The target was the DUF2529 domain-containing protein from Cytobacillus kochii.

Target sequence: MLKIFSTQLFGLFKKWQDSHEESIEDAARILAQASVGEGHIYIYGKQEMQAVGIEATEGVDALANAKVWDSSASFDDISASDRFLIITRESDDKEALLLAQHLSNQFIPFATISALPSDNTEQLASYSDVHFDLQLKQGLVPNESGKRVGYPSAIGALFIYHGIKFTLDEILADY

Starting binder sequence: SKLYKELRKKMNRKFSNSGKKSISIIERVAEAAKELSEEELEEKIKEIFKEVLDEYGIDYDDLGV

A model of the two together, with the target as the first chain:
């Protein structure tokens, strides 16, 4: 099973790298504005996507001025100097959409990453300045019962996050 | 809304460091949105971007929007 998972995952890394190159730069430029403007880069990860917030704030290469956005926090605490990265399993996550709508109404730029696309008209991509669709409809490996397992949502989100972080570090080094 | 995002995207790609101007634009647009209709706001957004880009010596028309 791990061999199959590994082979499929390598294909996905190439696909994401090739399809999101410009969007990675755009997202990094957005997030860099918080660093220059003395604001926070808020990371809001839902469910397994909380791994991105942990990496950004507690990892070996932690992102300066990053904070995990608490789902109980007041939207009144958000300023024009803040920038957001929102990461969800589903592109129509209702709680994330409330935040995205607020940011859009306040004209604050943000980027979003989602694993599973939606047919709904209300989606994160509709509000985001930059949206990363991982295009993950099922797990990468069949188990003994024929069910699909190994859904690499958090791995894919971390892959995109690191691409953004590398580019962000380059942007900030030129200041 | 779509115009605003496209203008920001092109401004960000043209400038390596647009953070203070992006914040100024956000504050001016948010303040204007309190008083203007959606149609009036769209014209005001163009005006705000022209003013900010002019401060940098950049022609708004060079954004290609």
């Amino acid at each position: 099973m791990l061999k199959i998972f590994s082979t499929q995952l390598f294909g996905l890394f190439k696909k994401w790298q090739d399809s999101h190159e410009e969007s990675i730069e755009d997202a990094a430029r957005i997030l860099a504005q918080a660093s220059v403007g003395e604001g926070h880069i808020y990371i809001y990860g839902k469910q397994e996507m909380q791994a991105v917030g942990i990496e950004a704030t507690e990892g070996v290469d932690a992102l300066a001025n990053a904070k995990v956005w608490d789902s109980s926090a007041s939207f009144d605490d958000i300023s024009a100097s803040d920038r957001f990265l929102i990461i969800t399993r589903e592109s129509d996550d209702k709680e994330a959409l409330l935040l995205a709508q607020h940011l859009s109404n306040q004209f604050i730029p943000f980027a979003t990453i989602s694993a599973l696309p939606s047919d709904n008209t209300e989606q994160l991509a509709s509000y985001s300045d930059v949206h990363f669709d991982l295009q993950l409809k099922q797990g990468l490996v069949p188990n003994e019962s024929g069910k699909r397992v190994g859904y690499p949502s958090a791995i894919g989100a971390l892959f995109i996050y690191h691409g953004i972080k590398f580019t962000l570090d380059e942007i900030l080094a030129d200041y | 809304s779509k115009l605003y995002k496209e203008l920001r995207k092109k401004m960000n790609r043209k400038f390596s460091n647009s953070g203070k101007k992006s914040i100024s634009i956000i504050e001016r647009v948010a303040e204007a949105a309190k008083e203007l209709s959606e149609e009036e706001l769209e014209e005001k957004i163009k005006e705000i971007f022209k003013e900010v880009l002019d401060e940098y010596g950049i022609d708004y028309d060079d954004l290609g929007v």

All structures and binding outcomes described here were computed, and none was measured.

The first variant changed Arg8 to Glu in helix 1 of the binder and Ser22 to Leu in helix 2. Arg8 had formed a salt bridge with target Asp129, hydrogen-bonded to the Phe107 backbone and packed against Pro109, while Ser22 had hydrogen-bonded to target Gln33 and Arg83. Next to the starting design, which served as the baseline, the variant was predicted to bind far worse. No reliable pose emerged. A negative charge near target Asp129 and a hydrophobic side chain among polar partners were both plausible causes.

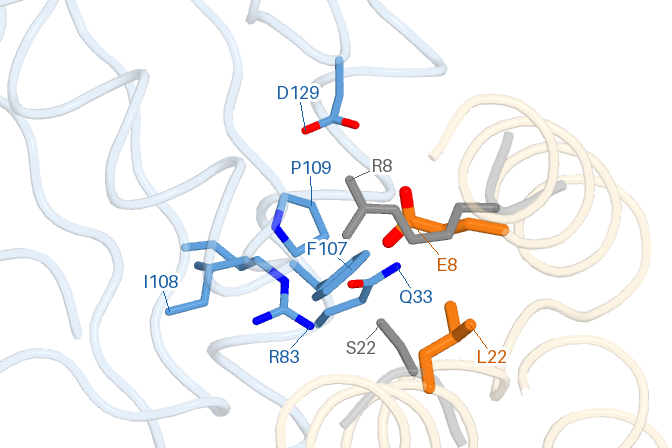
Arg8 to Glu and Ser22 to Leu near target Gln33, Arg83, Phe107 and Asp129, with old side chains gray, new ones orange and target residues blue. In every panel, a dashed line is a polar contact in that particular model; some don't hold up in repeat predictions, and the text doesn't count them.

Binder Lys9, which only grazed target Asp26 from helix 1, was changed to Arg. The mutation left predicted affinity about the same and was not kept. Arg9 formed salt bridges with target Glu22 and Asp26, but solvent-exposed ion pairs may gain little over hydration.

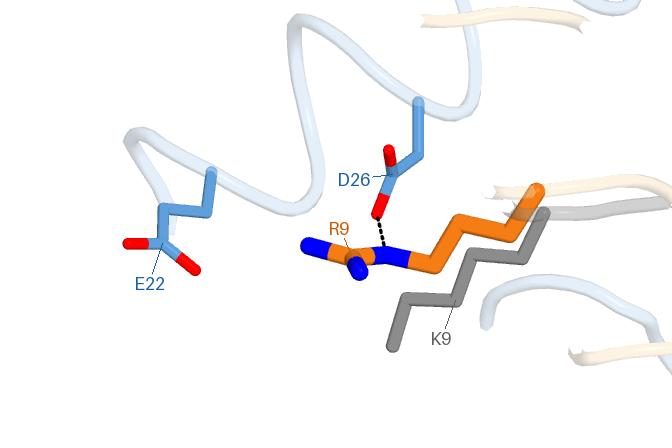
Lys9 to Arg, with target Glu22 and Asp26.

Ser16, in the binder loop after helix 1, was changed to Pro; its backbone had hydrogen-bonded to target Tyr175. Placed in the baseline, the mutation shifted modelled binding unfavorably. Pro16 made only marginal contact with target Arg29, and binder Asn17 took over hydrogen bonding to Tyr175. The rigid proline ring may have constrained the loop poorly for this surface.

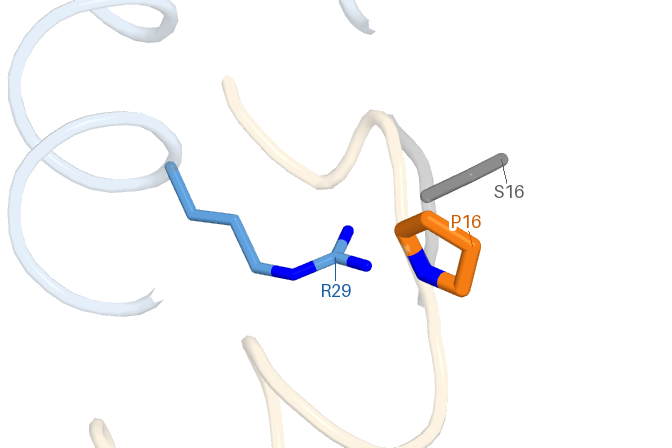
Ser16 to Pro, with target Arg29.

Tyr4 to Gln, Lys5 to Gly and Arg8 to Met were combined in binder helix 1. Tyr4 had packed against target Phe107 and hydrogen-bonded to its backbone, Lys5 had bonded to the target Tyr127 backbone, and Arg8 had engaged target Phe107, Pro109 and Asp129. Introducing the set sharply lowered predicted affinity. The binder could not be placed with confidence. Losing the aromatic ring and positive charges, or loosening the helix with glycine, could each have contributed.

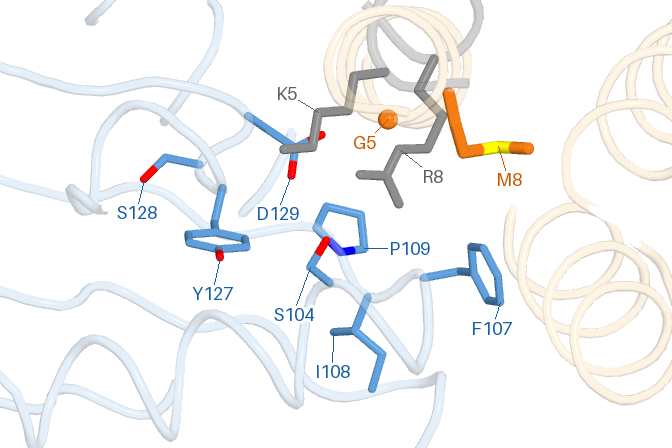
Arg8 to Met and Lys5 to Gly, laid onto the earlier design's pose, near target Phe107, Tyr127 and Asp129.

The next variant combined Lys5 to Ile, Lys9 to Arg and Ile26 to Ser. The lysines had bonded to the target Tyr127 backbone and grazed target Asp26, respectively, while Ile26 in helix 2 had packed against target Ala80, Phe107, Ile108 and Pro109. Compared with the baseline, the variant was predicted to bind much more weakly. Its pose was uncertain. Since Arg9 had been neutral alone, suspicion fell on the lost Lys5 amine or on placing a polar serine against a hydrophobic patch.

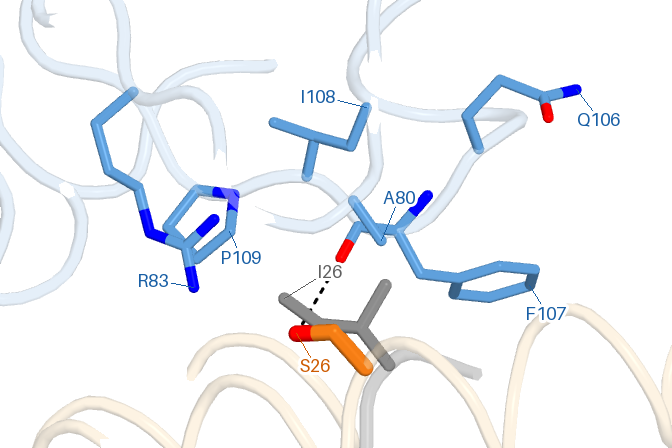
Ile26 to Ser, with target Ala80, Phe107, Ile108 and Pro109.

Lys5 to Gln was tested with Gly19 to Leu and Val29 to Ile, the latter two in binder helix 2. Lys5 had bonded to the target Tyr127 backbone, Gly19 had brushed target Gln33 and Val36, and Val29 had packed against target Phe107. The mutations greatly decreased computed affinity. Leu19 packed against target Ala32, Val36 and Tyr175, and Ile29 still met Phe107, but Gln5 scarcely reached the target. Binder Tyr4, Arg8 and Asn12 also lost hydrogen bonds, suggesting that the added bulk or the lost lysine had unseated helix 1.

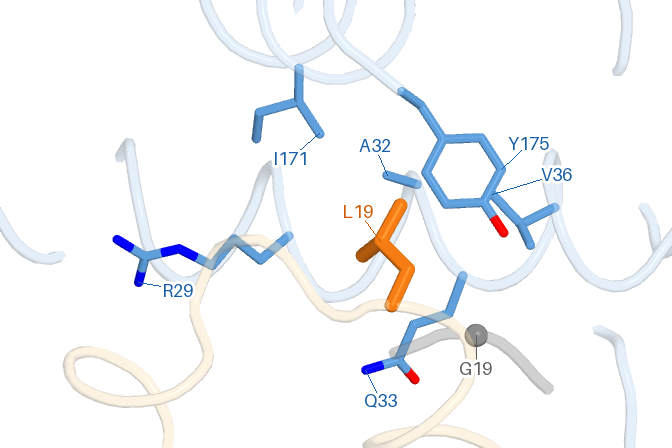
Gly19 to Leu, with target Ala32, Gln33, Val36 and Tyr175.

Binder Ala30, which rested against target Phe107 from helix 2, was changed to Ile. In the baseline, this moved predicted binding in an unfavorable direction. Ile30 only skimmed target Gln106 and Phe107, while binder Ile23 lost contact with target Ala80, and binder Ile26 with target Ile108. The larger, branched side chain probably disturbed the seating of the helix.

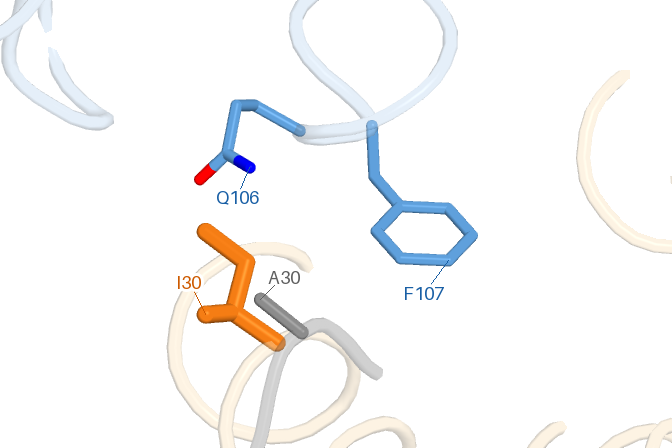
Ala30 to Ile, with target Gln106 and Phe107.

Asn17 to Ser in the binder loop was paired with Ile23 to Met in helix 2. Asn17 had packed against target Tyr175, and Ile23 against target Gly37, Ala80 and Ser81. Introducing the pair lowered expected affinity substantially. No dependable pose was obtained. Methionine may have been too long for that site, although its effect could not be separated from the loop change.

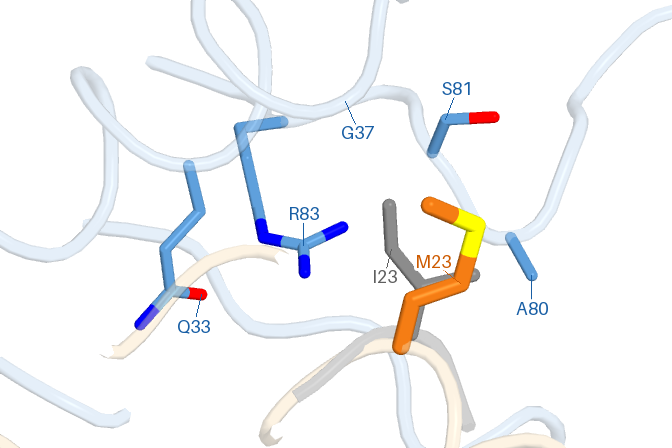
Ile23 to Met, with target Gly37, Ala80 and Ser81.

Arg13 in binder helix 1 was changed to Tyr. It had formed salt bridges with target Glu22 and Asp26 while lying near the like charge of target Arg29. Next to the baseline, the variant was predicted to bind about equally well, and it was not adopted. Tyr13 packed against target Glu25, Asp26 and Arg29 and hydrogen-bonded to Asp26, while binder Lys9 took up the salt bridges. A large side chain with a polar tip apparently sufficed.

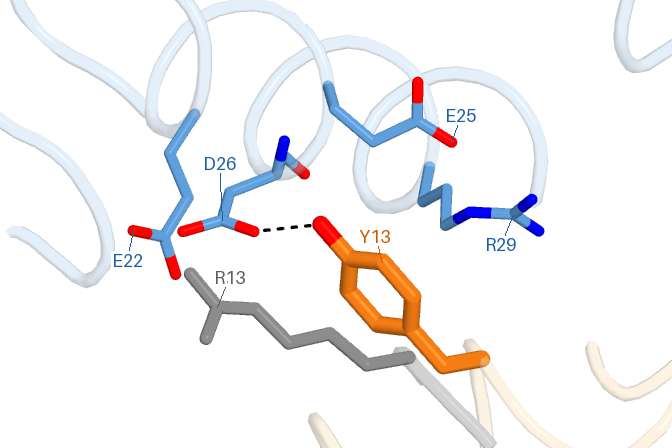
Arg13 to Tyr, with target Glu22, Glu25, Asp26 and Arg29.

Binder Ile26, which lay against target Ala80, Phe107, Ile108 and Pro109, was shortened to Val. The mutation increased predicted affinity, and the variant became the baseline. Val26 retained these partners except Pro109, and binder Ala30 no longer packed against target Phe107. The contacts did not explain the gain, though a smaller side chain that remained hydrophobic may have fitted more comfortably.

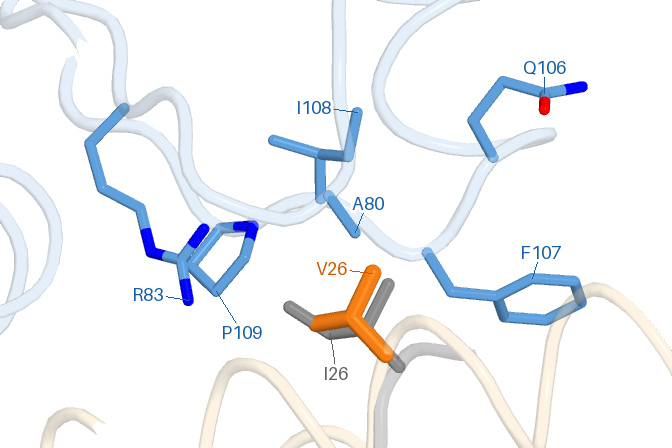
Ile26 to Val, with target Ala80, Phe107, Ile108 and Pro109.

Glu27 to Asp and Ala33 to Arg were combined in binder helix 2, where the original residues had packed against target Ala80 and Phe107, respectively. Placed in the new baseline, they shifted modelled binding strongly for the worse. Arg33 kept the Phe107 contact and hydrogen-bonded to the target Asn105 backbone, but Asp27 hardly reached Ala80, and binder Val26 lost target Ile108. Either the shorter acid or the bulky arginine could have upset the hydrophobic packing.

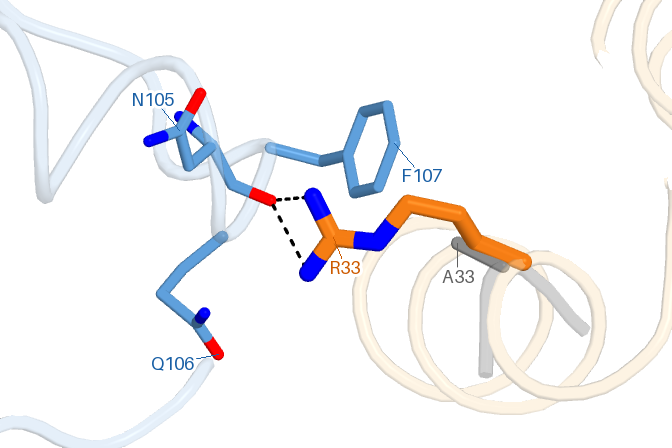
Ala33 to Arg, with target Asn105, Gln106 and Phe107.

Val29 to Ile was then tested alone, at a binder position that packed against target Phe107. Introducing it lowered predicted affinity. Ile29 preserved that contact, but binder Val26 again lost target Ile108, suggesting that even one extra carbon crowded this face of helix 2.

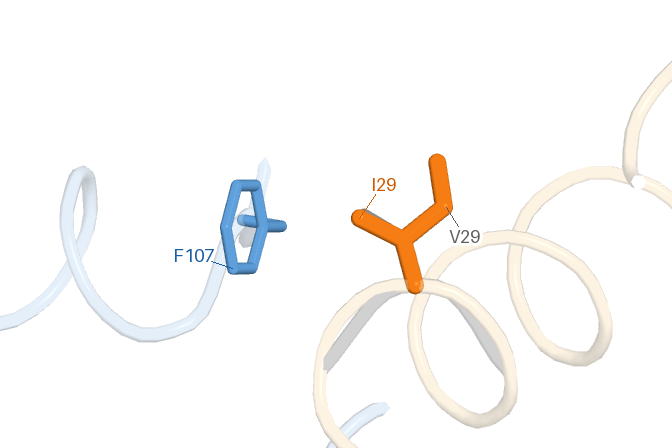
Val29 to Ile, with target Phe107.

Arg8 to Gln was combined with Lys21 to Ser. Arg8 had engaged target Phe107, Pro109 and Asp129, whereas Lys21 in helix 2 had no persistent target contact. Relative to the baseline, the variant was predicted to bind better, and both mutations were carried forward. Gln8 only brushed Pro109 and Ser21 remained out of contact, but binder Lys5 now formed a salt bridge with Asp129. That handover may have made Arg8 dispensable, though the source of the gain was unresolved.

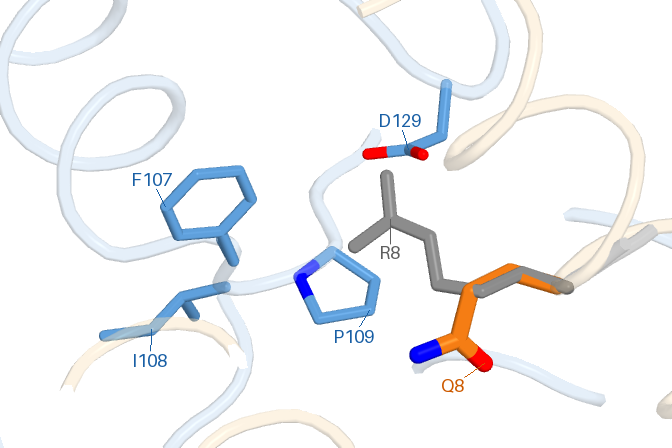
Arg8 to Gln, with target Phe107, Ile108, Pro109 and Asp129.

Ser16 to Phe, Ile23 to Leu and Glu27 to Gln were introduced together. The Ser16 backbone had bonded to target Tyr175, Ile23 had contacted target Gly37, Ala80 and Ser81, and Glu27 had packed against target Ala80. The combination decreased computed affinity. Phe16 packed against target Ala32, Val36, Ile171 and Tyr175, but Leu23 lost Gly37, Gln27 only grazed Ala80, and binder Val26 and Leu41 lost target Phe107. The new loop packing apparently failed to offset these losses.

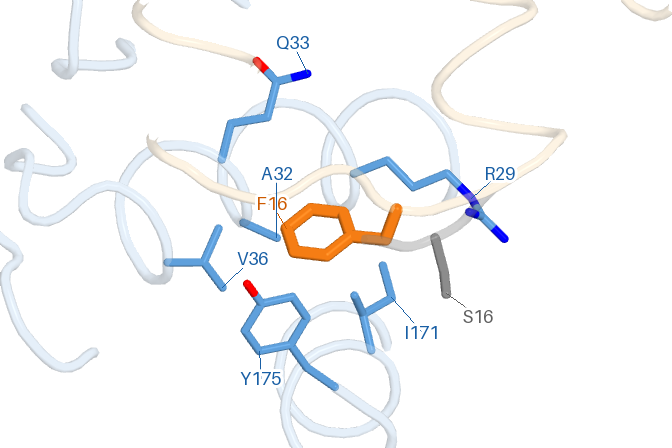
Ser16 to Phe, with target Ala32, Val36, Ile171 and Tyr175.

Another variant combined Lys9 to Arg, Ser22 to Asp and Ile23 to Thr. Lys9 had grazed target Asp26, Ser22 had hydrogen-bonded to target Gln33 and Arg83, and Ile23 had contacted target Gly37, Ala80 and Ser81. Placed in the baseline, the set shifted predicted binding favorably, and all three were retained. Arg9 formed a salt bridge with Asp26, Asp22 packed against Gln33 without the former hydrogen bonds, and Thr23 kept Ala80 and Ser81. Binder Gln8 gained a hydrogen bond to target Gln33, while Lys5 gave up its salt bridge but still packed against target Asp129. Because Arg9 alone had been neutral earlier, the compact polar residues at binder positions 22 and 23 may have helped, but neither was tested separately.

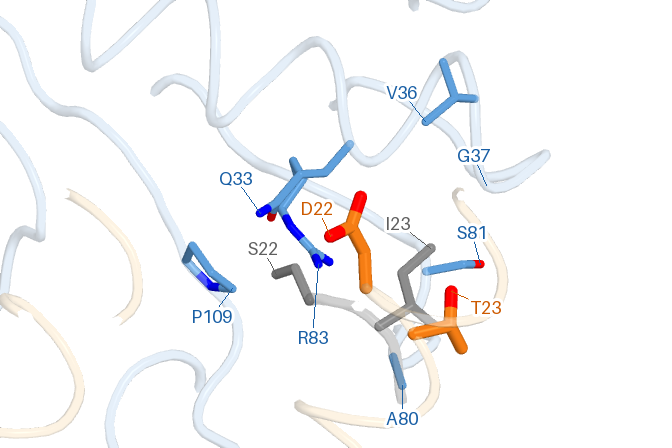
Ile23 to Thr and Ser22 to Asp, with target Gln33, Ala80, Ser81 and Arg83.

Glu42 in binder helix 3, which had no lasting target contact, was changed to Asp. The mutation kept expected affinity roughly level and was not retained. Asp42 likewise stayed clear of the target and preserved the charge, which probably explained the result.

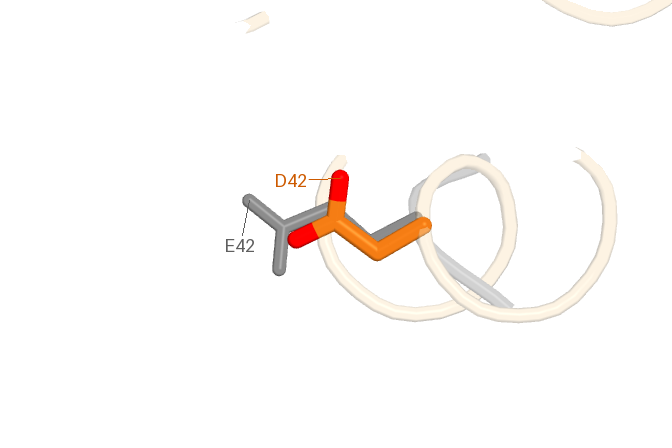
Glu42 to Asp, with no target residue close enough to be drawn.

Binder Arg13 was changed to Ala. In this baseline it had bonded to the target Glu22 backbone, packed against Glu25 and formed a salt bridge with Asp26, close to Arg29. Next to the baseline, the variant was predicted to bind far worse. Ala13 made only slight contact with target Arg29. Given the earlier tolerance of Tyr, the position seemed to need reach and hydrogen bonding more than positive charge itself.

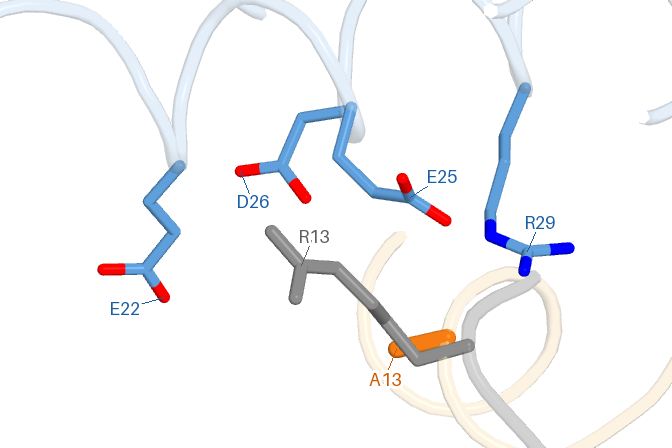
Arg13 to Ala, with target Glu22, Glu25, Asp26 and Arg29.

Tyr4 to Phe was combined with Phe15 to Leu and Ser16 to Val in the binder loop. Tyr4 had packed against and hydrogen-bonded to target Phe107, Phe15 had no stable target contact, and Ser16 had packed against target Tyr175. The mutations greatly decreased predicted affinity. The binder had no well-defined pose. Removal of the tyrosine hydroxyl or a reshaped loop could have been responsible.

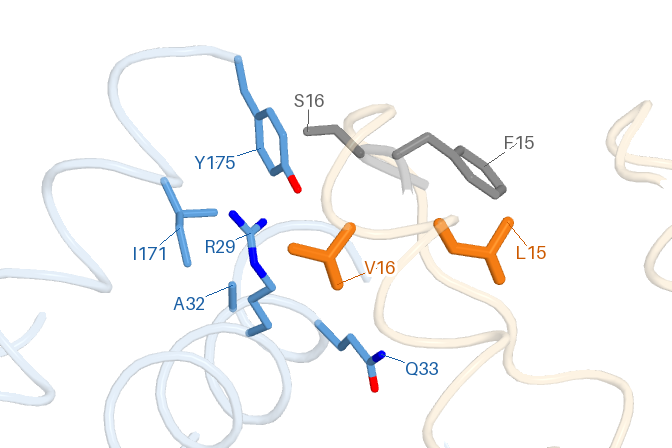
Ser16 to Val and Phe15 to Leu, with target Arg29, Ala32, Ile171 and Tyr175.

The best design overall carried Arg8 to Gln, Lys9 to Arg, Lys21 to Ser, Ser22 to Asp, Ile23 to Thr and Ile26 to Val. It had a confidently modelled interface and was predicted to bind far better than the starting design.

Final binder sequence: SKLYKELQRKMNRKFSNSGKSDTSIVERVAEAAKELSEEELEEKIKEIFKEVLDEYGIDYDDLGV

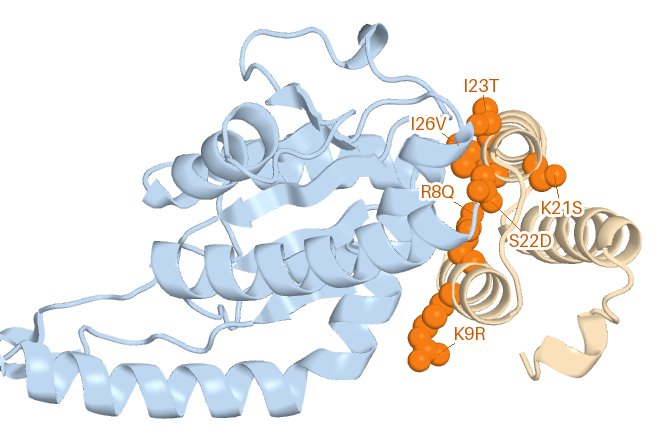
The whole final complex, with the target pale blue, the binder pale orange and side chains that differ from the start as orange spheres.

Around target Ala80, Phe107 and Ile108, the predictions favored compact hydrophobic residues on binder helix 2: Val26, Val29, Ala30 and Ala33, supported by Leu41 from helix 3. Enlarging binder position 29 or 30 was unfavorable, and contact between binder position 26 and target Ile108 was repeatedly lost in poorer variants. The best design also placed short polar residues, Asp22 and Thr23, against target Gln33, Ala80 and Ser81, and kept Glu27 beside Ala80.

On binder helix 1, the predictions favored polar side chains with reach. Position 13 called for a large hydrogen-bonding residue, Arg or Tyr, facing target Asp26, while binder Gln8 and Asn12 bonded to target Gln33 and position 9 accepted Lys or Arg. Binder Tyr4 at target Phe107 and binder Lys5 at target Tyr127 to Asp129 appeared worth preserving, although they were only replaced alongside other mutations. In the binder loop beside target Tyr175, Ser16 was preferred to Pro, and variants adding hydrophobic bulk at position 16 or 19 also fared poorly. Overall, the predictions favored keeping the polar reach of helix 1 and avoiding extra bulk against the target's Phe107 patch.